# Designing a minibinder for a ThuA-like domain-containing protein

The target is a ThuA-like domain-containing protein from Bacillota.

Target sequence: MSKKVFVLVHDYWHHDDSIKPMMNYLFNADYEVTFTKNPNDYFKGQFDLFLSFKDPIENDQIPTPIWCDEKWTEKFLNDIQNGMGTIMLHASLTDYTENHAILTNVVRSNFITHPEQCPLTVKPIAEHPIIEGIGKFTFPDFDEHYVMKMIPNADTTILAETVSKNGVQPAVWIHTYGKGKICCIVPAHTTQNLTCEPFVKLVKNAIDWV

Starting binder: MNKEEVKEMAYDNGVVYLRRLIRKNGDIPEVEDKIKEFFVFILGSEEEAEELLEKLKKGEFEKIVEEMYQ

Structure prediction before any mutation:
Amino acid sequence: MSKKVFVLVHDYWHHDDSIKPMMNYLFNADYEVTFTKNPNDYFKGQFDLFLSFKDPIENDQIPTPIWCDEKWTEKFLNDIQNGMGTIMLHASLTDYTENHAILTNVVRSNFITHPEQCPLTVKPIAEHPIIEGIGKFTFPDFDEHYVMKMIPNADTTILAETVSKNGVQPAVWIHTYGKGKICCIVPAHTTQNLTCEPFVKLVKNAIDWV
Amino acid sequence: MNKEEVKEMAYDNGVVYLRRLIRKNGDIPEVEDKIKEFFVFILGSEEEAEELLEKLKKGEFEKIVEEMYQ
């Protein structure tokens, strides 16, 4: 049976068109992929793998409550606890309300800010299947160097860092929630960076591991 | 949600939007206006929105300013 994958994308800063090219490198015919910008599509099925690039704030030009409400969050956490593999990319790591259950149980890191886009390097700092064969690499385009503050006492393993003229930040970390494996990957913003060979390999390794 | 739960949700989202606007732009002269507009949209009352905005200003604005100028 093919693995069922839910891929959640699209917000004001990260158009689904800019994210979709990466998906062509990640999933072959062994996967049944639901690629959507609508969080409510999540209620229509059960999935083996969840991947999100979507900011909880869909658009701040006409602000509305974050889309991950209590009902959506309850299904998501239950599915992870029951073994759904989970990959949280870039914007999906940001902008949760204080004490939101996804923040505390899945992301376990607080987004603070990012400086103006600059050259950004990923540096593996551990031995793990997710970073196997990746090595240190610099993105081909300027990108956003997120400042991420890990939640104290989280049972989390950091596998890689991002490095720029603005310092060093956590970039890839893993933990579990119930039976579910979780990988959080902070870069990247631009299509050119999302589709570069070492980054695609990193995400493919994460898909295989969660 | 009851009325108090809606206000709490609005306040929590207001904090997130305030922090995002400051983080993304550094210096936004219309920050209060955008937050008020959001509260009006959620609460349906300009009077209640103004009250919630004043609460947010007392509770969060000085914290964020302190964080920015460390």

All structures and binding changes here are computed predictions, not measurements.

## Along the target's Asp60 to Ile66 loop

Problem 1. Binder Lys34 grazes target Asp60 and Gln61, and binder Phe41 grazes target Pro63. What consequence does changing lysine 34 to leucine and phenylalanine 41 to lysine have for binding?

Solution. Predicted binding becomes stronger, and this design becomes the baseline, the best so far. Leu34 brushes target Gln61 and Pro63, and Lys41 brushes target Ile62. These light contacts neither explain the gain nor show which substitution matters.

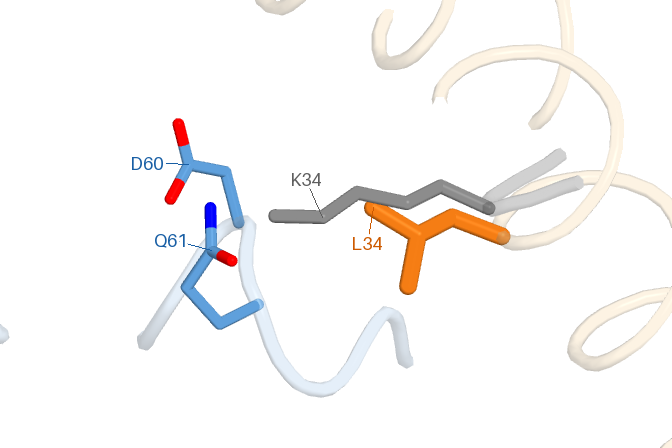
Lysine 34 to leucine beside target Asp60 and Gln61, with the old side chain gray, the new orange and target residues blue. Only one of the repeated predictions is pictured each time, with dashes for its possible hydrogen bonds; the text follows the consensus of the predictions, so the two can differ.

Problem 2. Binder Asn13 rests on target Pro65 and hydrogen-bonds to Ile66's backbone. Binder Tyr17 meets target Ile57, Asp60 and Pro63 and hydrogen-bonds to Thr64's backbone. True or false: asparagine 13 to aspartate with tyrosine 17 to leucine changes binding very little.

Solution. False; predicted binding deteriorates sharply, and the baseline stays. The variant cannot be placed reliably, perhaps because both hydrogen bonds are compromised.

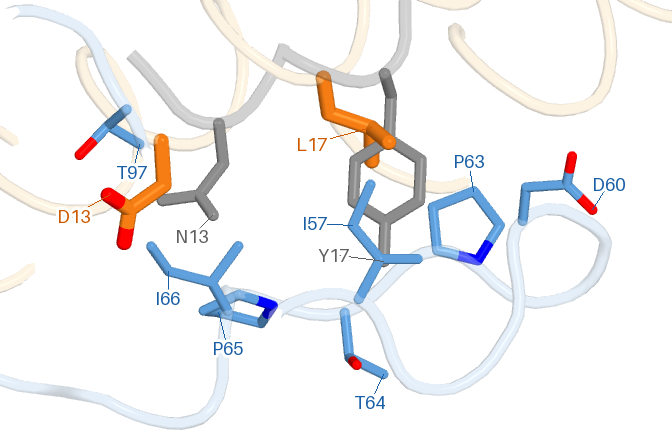
Asparagine 13 to aspartate and tyrosine 17 to leucine, overlaid on the earlier pose near target Thr64, Pro65 and Ile66.

Problem 3. Binder Asn13 holds target Pro65 and Ile66, while binder Leu34 skims target Gln61 and Pro63. What is the expected effect of asparagine 13 to serine with leucine 34 to glutamate?

Solution. The pair is expected to diminish binding greatly and is dropped. No dependable pose emerges. Serine may be too short to reach the backbone, or target Asp60 may repel glutamate.

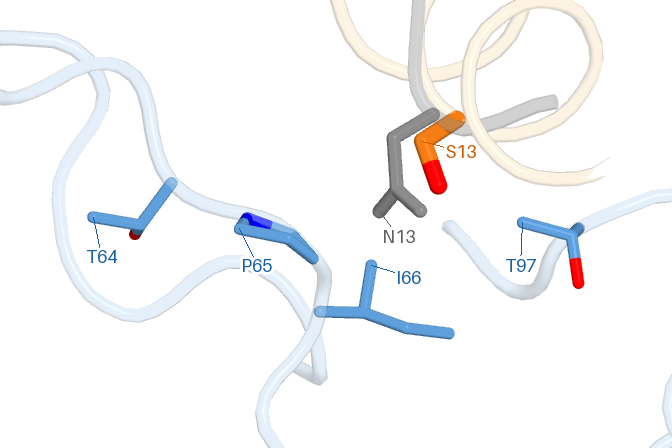
Asparagine 13 to serine near target Pro65 and Ile66.

Problem 4. Binder Arg20 forms salt bridges with target Asp55 and Asp95 and lies against Trp13, Ile57 and Asp60. What follows from arginine 20 to leucine, plus asparagine 13 to valine at the contact with target Ile66?

Solution. Modelled binding becomes much weaker, with no clear placement, so neither is kept. Nonpolar side chains cannot supply the salt bridges or hydrogen bond, and either loss could be responsible.

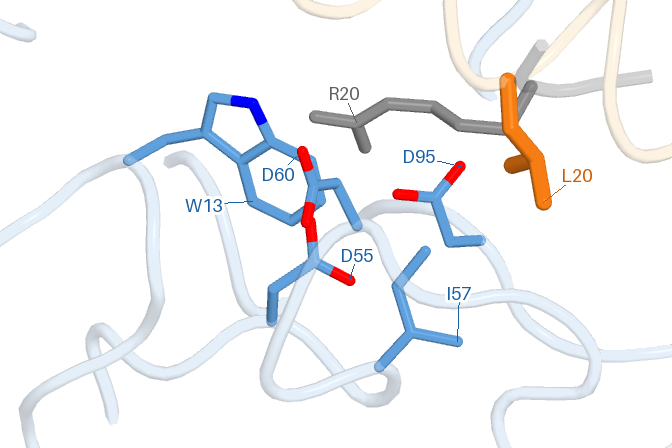
Arginine 20 to leucine among target Asp55, Asp60 and Asp95.

Problem 5. Binder Tyr17 touches target Ile57, Asp60, Pro63 and Thr64. True or false: tyrosine 17 to glutamate alone makes little difference.

Solution. False; predicted binding falls far below the baseline, and tyrosine stays. The pose is uncertain, but trading a ring for negative charge beside target Asp60 is a plausible cause.

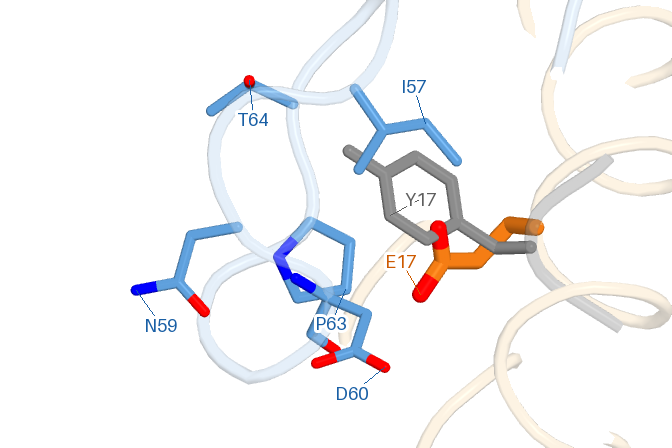
Tyrosine 17 to glutamate, overlaid on the earlier pose near target Asp60, Pro63 and Thr64.

## The binder's first helix and its surroundings

Problem 6. Binder Lys24 lightly touches target Asp60, while binder Glu51, on the third helix, has no lasting target contact. What effect should lysine 24 to leucine with glutamate 51 to isoleucine have?

Solution. They are expected to enhance binding, and both join the baseline. Leu24 still only grazes target Asp60, and Ile51 gains no steady partner. The benefit may be indirect: binder Leu34 settles against target Gln61, and binder Glu60 is no longer near the like-charged target Glu98.

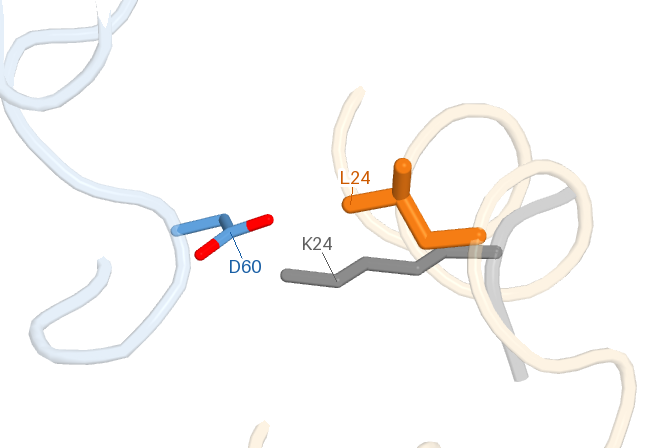
Lysine 24 to leucine beside target Asp60.

Problem 7. Binder Asn13 still contacts target Pro65 and the Ile66 backbone. What consequence does asparagine 13 to aspartate have by itself?

Solution. Predicted binding becomes far weaker, with no trustworthy pose, so asparagine remains. Aspartate is similar in shape but charged, and its side chain cannot donate a hydrogen bond, suggesting that the neutral amide matters.

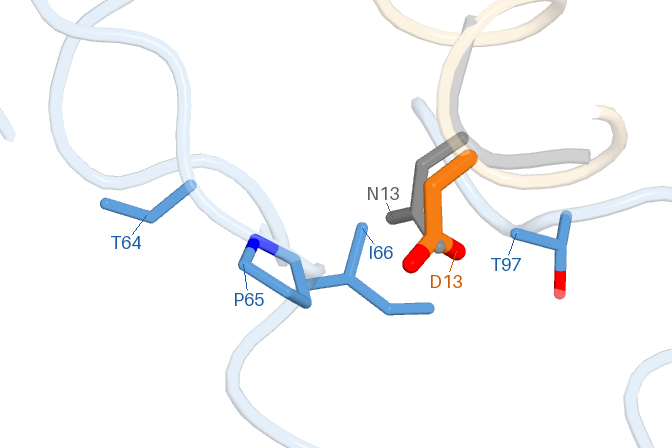
Asparagine 13 to aspartate, overlaid on the earlier pose near target Pro65 and Ile66.

Problem 8. Binder Val16 nestles against target Ile57, Asp95 and Thr97. True or false: valine 16 to aspartate leaves binding much the same.

Solution. False; computed binding deteriorates greatly, and valine is retained. The new contacts are unresolved, but burying a negative charge beside target Asp95 is probably costly.

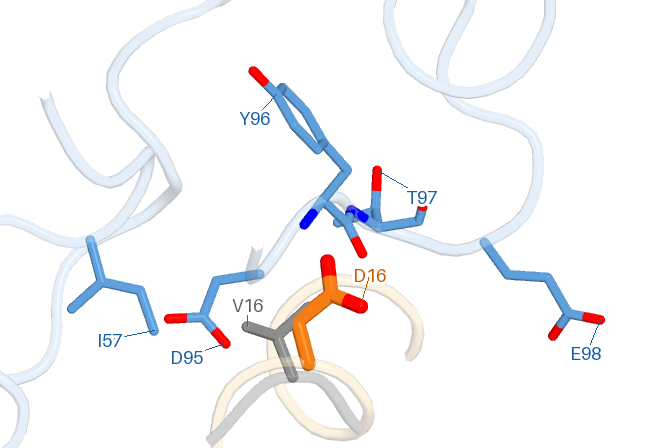
Valine 16 to aspartate, overlaid on the earlier pose near target Ile57, Asp95 and Thr97.

Problem 9. Binder Leu34 now leans on target Gln61, and binder Asn13 bonds to target Ile66. What should we expect from asparagine 13 to aspartate with leucine 34 to glutamate?

Solution. Binding is expected to diminish greatly, with no settled pose, and both are discarded. Asp13 alone already does this, so the trial says little about Glu34.

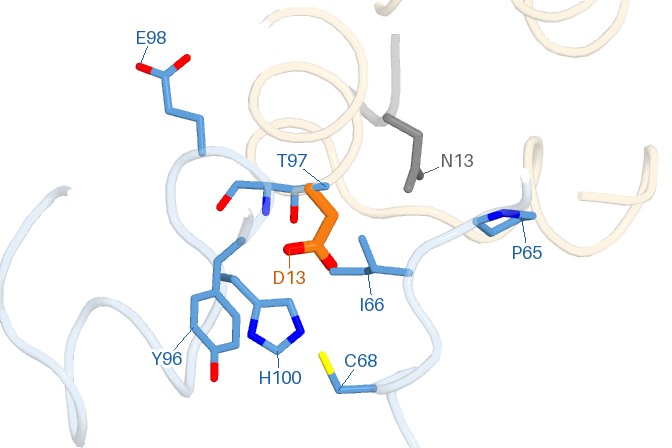
Asparagine 13 to aspartate, overlaid on the earlier pose near target Pro65, Ile66 and Thr97.

## Across the binder's first and second helices

Problem 10. Binder Phe38 covers target Pro63, Thr64 and Pro65, while binder Leu34 meets target Gln61. What happens with leucine 34 to arginine and phenylalanine 38 to isoleucine?

Solution. Predicted binding becomes much weaker, and the baseline stands. No reliable arrangement appears. Losing the ring against the prolines may be responsible, although arginine could contribute.

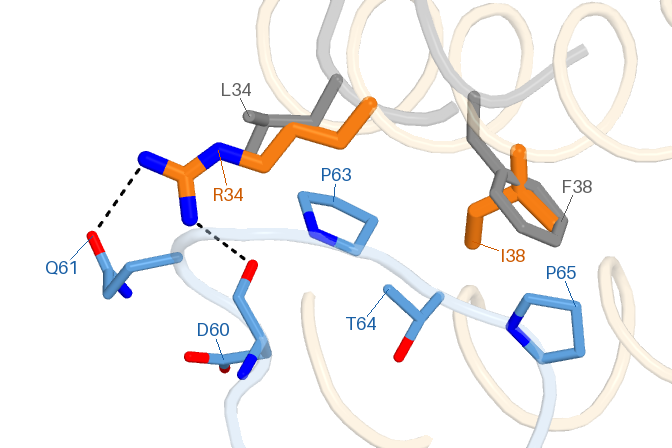
Leucine 34 to arginine and phenylalanine 38 to isoleucine beside target Gln61, Pro63 and Pro65.

Problem 11. Binder Arg23 lies across target strand residues Phe111 and Thr113, and binder Phe38 across target Pro63 to Pro65. True or false: arginine 23 to asparagine with phenylalanine 38 to tyrosine hardly affects binding.

Solution. False; modelled binding deteriorates severely, the placement is doubtful, and neither carries forward. Asparagine may lack reach, or tyrosine's hydroxyl may crowd the loop.

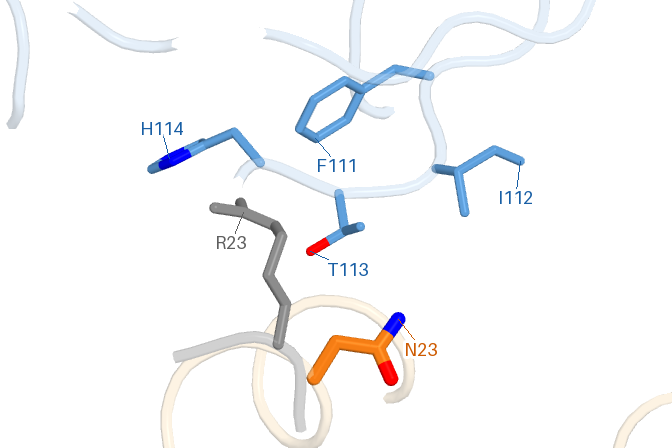
Arginine 23 to asparagine, overlaid on the earlier pose near target Phe111 and Thr113.

Problem 12. Binder Leu24 grazes target Asp60, and binder Lys63 has no persistent target contact. What is the expected effect of leucine 24 to phenylalanine with lysine 63 to aspartate?

Solution. They are expected to diminish binding greatly and are rejected. The binder shifts: Phe24 meets target Ile57, Tyr96 and Thr97, binder Val16 loses target Ile57, and binder Asp63 finds no steady partner. The larger ring may favor a poorer arrangement, though its effect is not isolated.

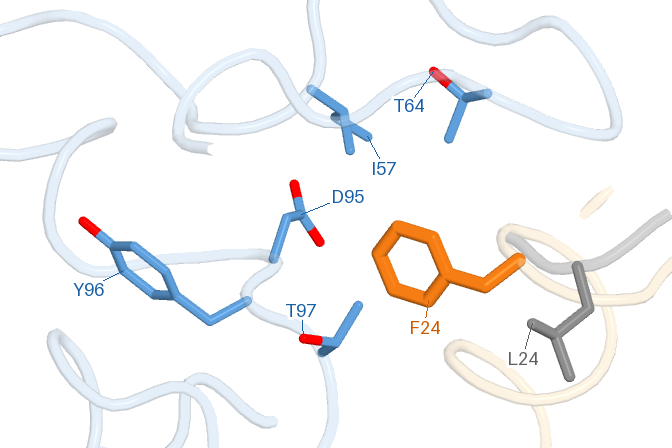
Leucine 24 to phenylalanine near target Ile57, Tyr96 and Thr97, with the old binder overlaid on the new pose.

Problem 13. Binder Leu21 rests against target Asp60, and binder Arg23 against target Phe111 and Thr113. What results from leucine 21 to aspartate with arginine 23 to methionine?

Solution. Predicted binding becomes far weaker, without a convincing pose, and the baseline holds. Asp21 may repel target Asp60, while methionine removes a positive charge facing an acidic site.

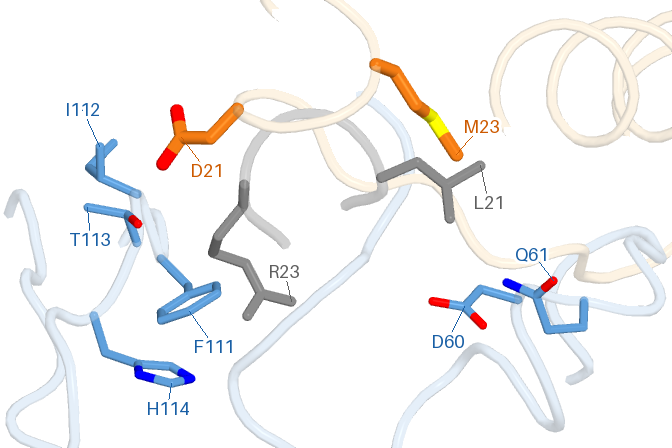
Leucine 21 to aspartate and arginine 23 to methionine, overlaid on the earlier pose near target Asp60, Phe111 and Thr113.

Problem 14. Binder Val31, on the second helix, makes no consistent target contact. True or false: valine 31 to isoleucine changes binding very little.

Solution. False; predicted binding improves, and Ile31 enters the baseline. It has no steady target contact either, but binder Leu24 now meets target Trp13, and binder Lys41 hydrogen-bonds to target Pro63's backbone. Binder Tyr17 gives up target Ile57, Asp60 and Thr64. The extra carbon may adjust how the helices sit together.

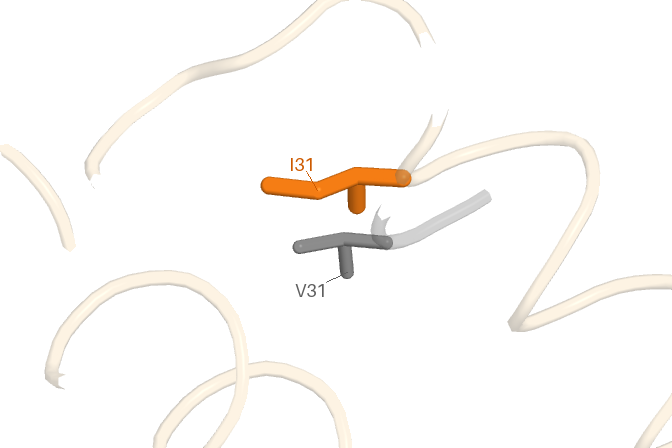
Valine 31 to isoleucine, with no target residue close enough to draw.

Problem 15. Binder Leu24 rests on target Trp13. What effect should leucine 24 to lysine have?

Solution. It is expected to diminish binding, so leucine stays. Lys24 trades the tryptophan contact for a salt bridge with target Asp60, and binder Tyr17 recovers its lost contacts. Nonpolar packing against tryptophan seems worth more here than those gains.

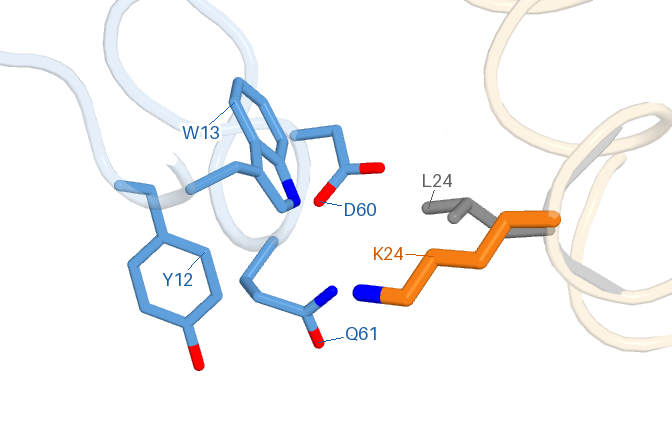
Leucine 24 to lysine near target Trp13 and Asp60.

## The whole interface

The best design comes from trial 14 and is predicted to bind far better than the start, with a confidently modelled interface. It carries the new residues Leu24, Ile31, Leu34, Lys41 and Ile51.

Final binder: MNKEEVKEMAYDNGVVYLRRLIRLNGDIPEIEDLIKEFFVKILGSEEEAEILLEKLKKGEFEKIVEEMYQ

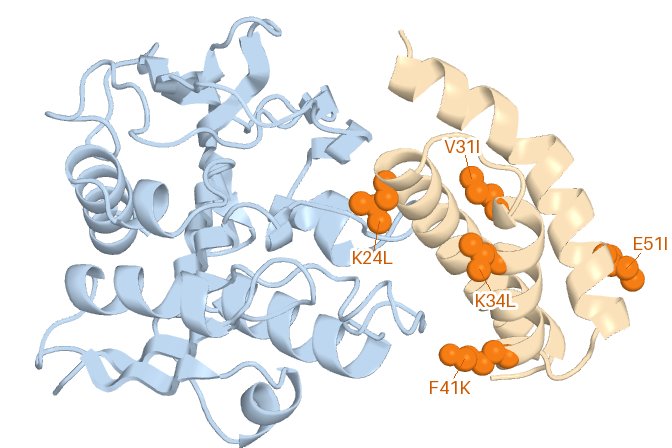
The final complex, with the target pale blue, the binder pale orange and side chains that differ from the start as orange spheres.

On the binder's first helix, the predictions favor a neutral amide at 13 for target Ile66's backbone, a small nonpolar residue at 16 against target Ile57, tyrosine at 17 beside target Pro63, and leucine at 24 against target Trp13.

They also favor keeping binder Arg20 among target Asp55, Asp60 and Asp95, binder Arg23 against target Asp95, Phe111 and Thr113, and binder Phe38 on the target's proline-bearing loop, although these are tested only in paired substitutions. Away from direct contact, they prefer isoleucine to valine at binder position 31.

The clearest thing to avoid, according to the predictions, is negative charge at binder positions 13, 16 and 17, which face an already acidic site.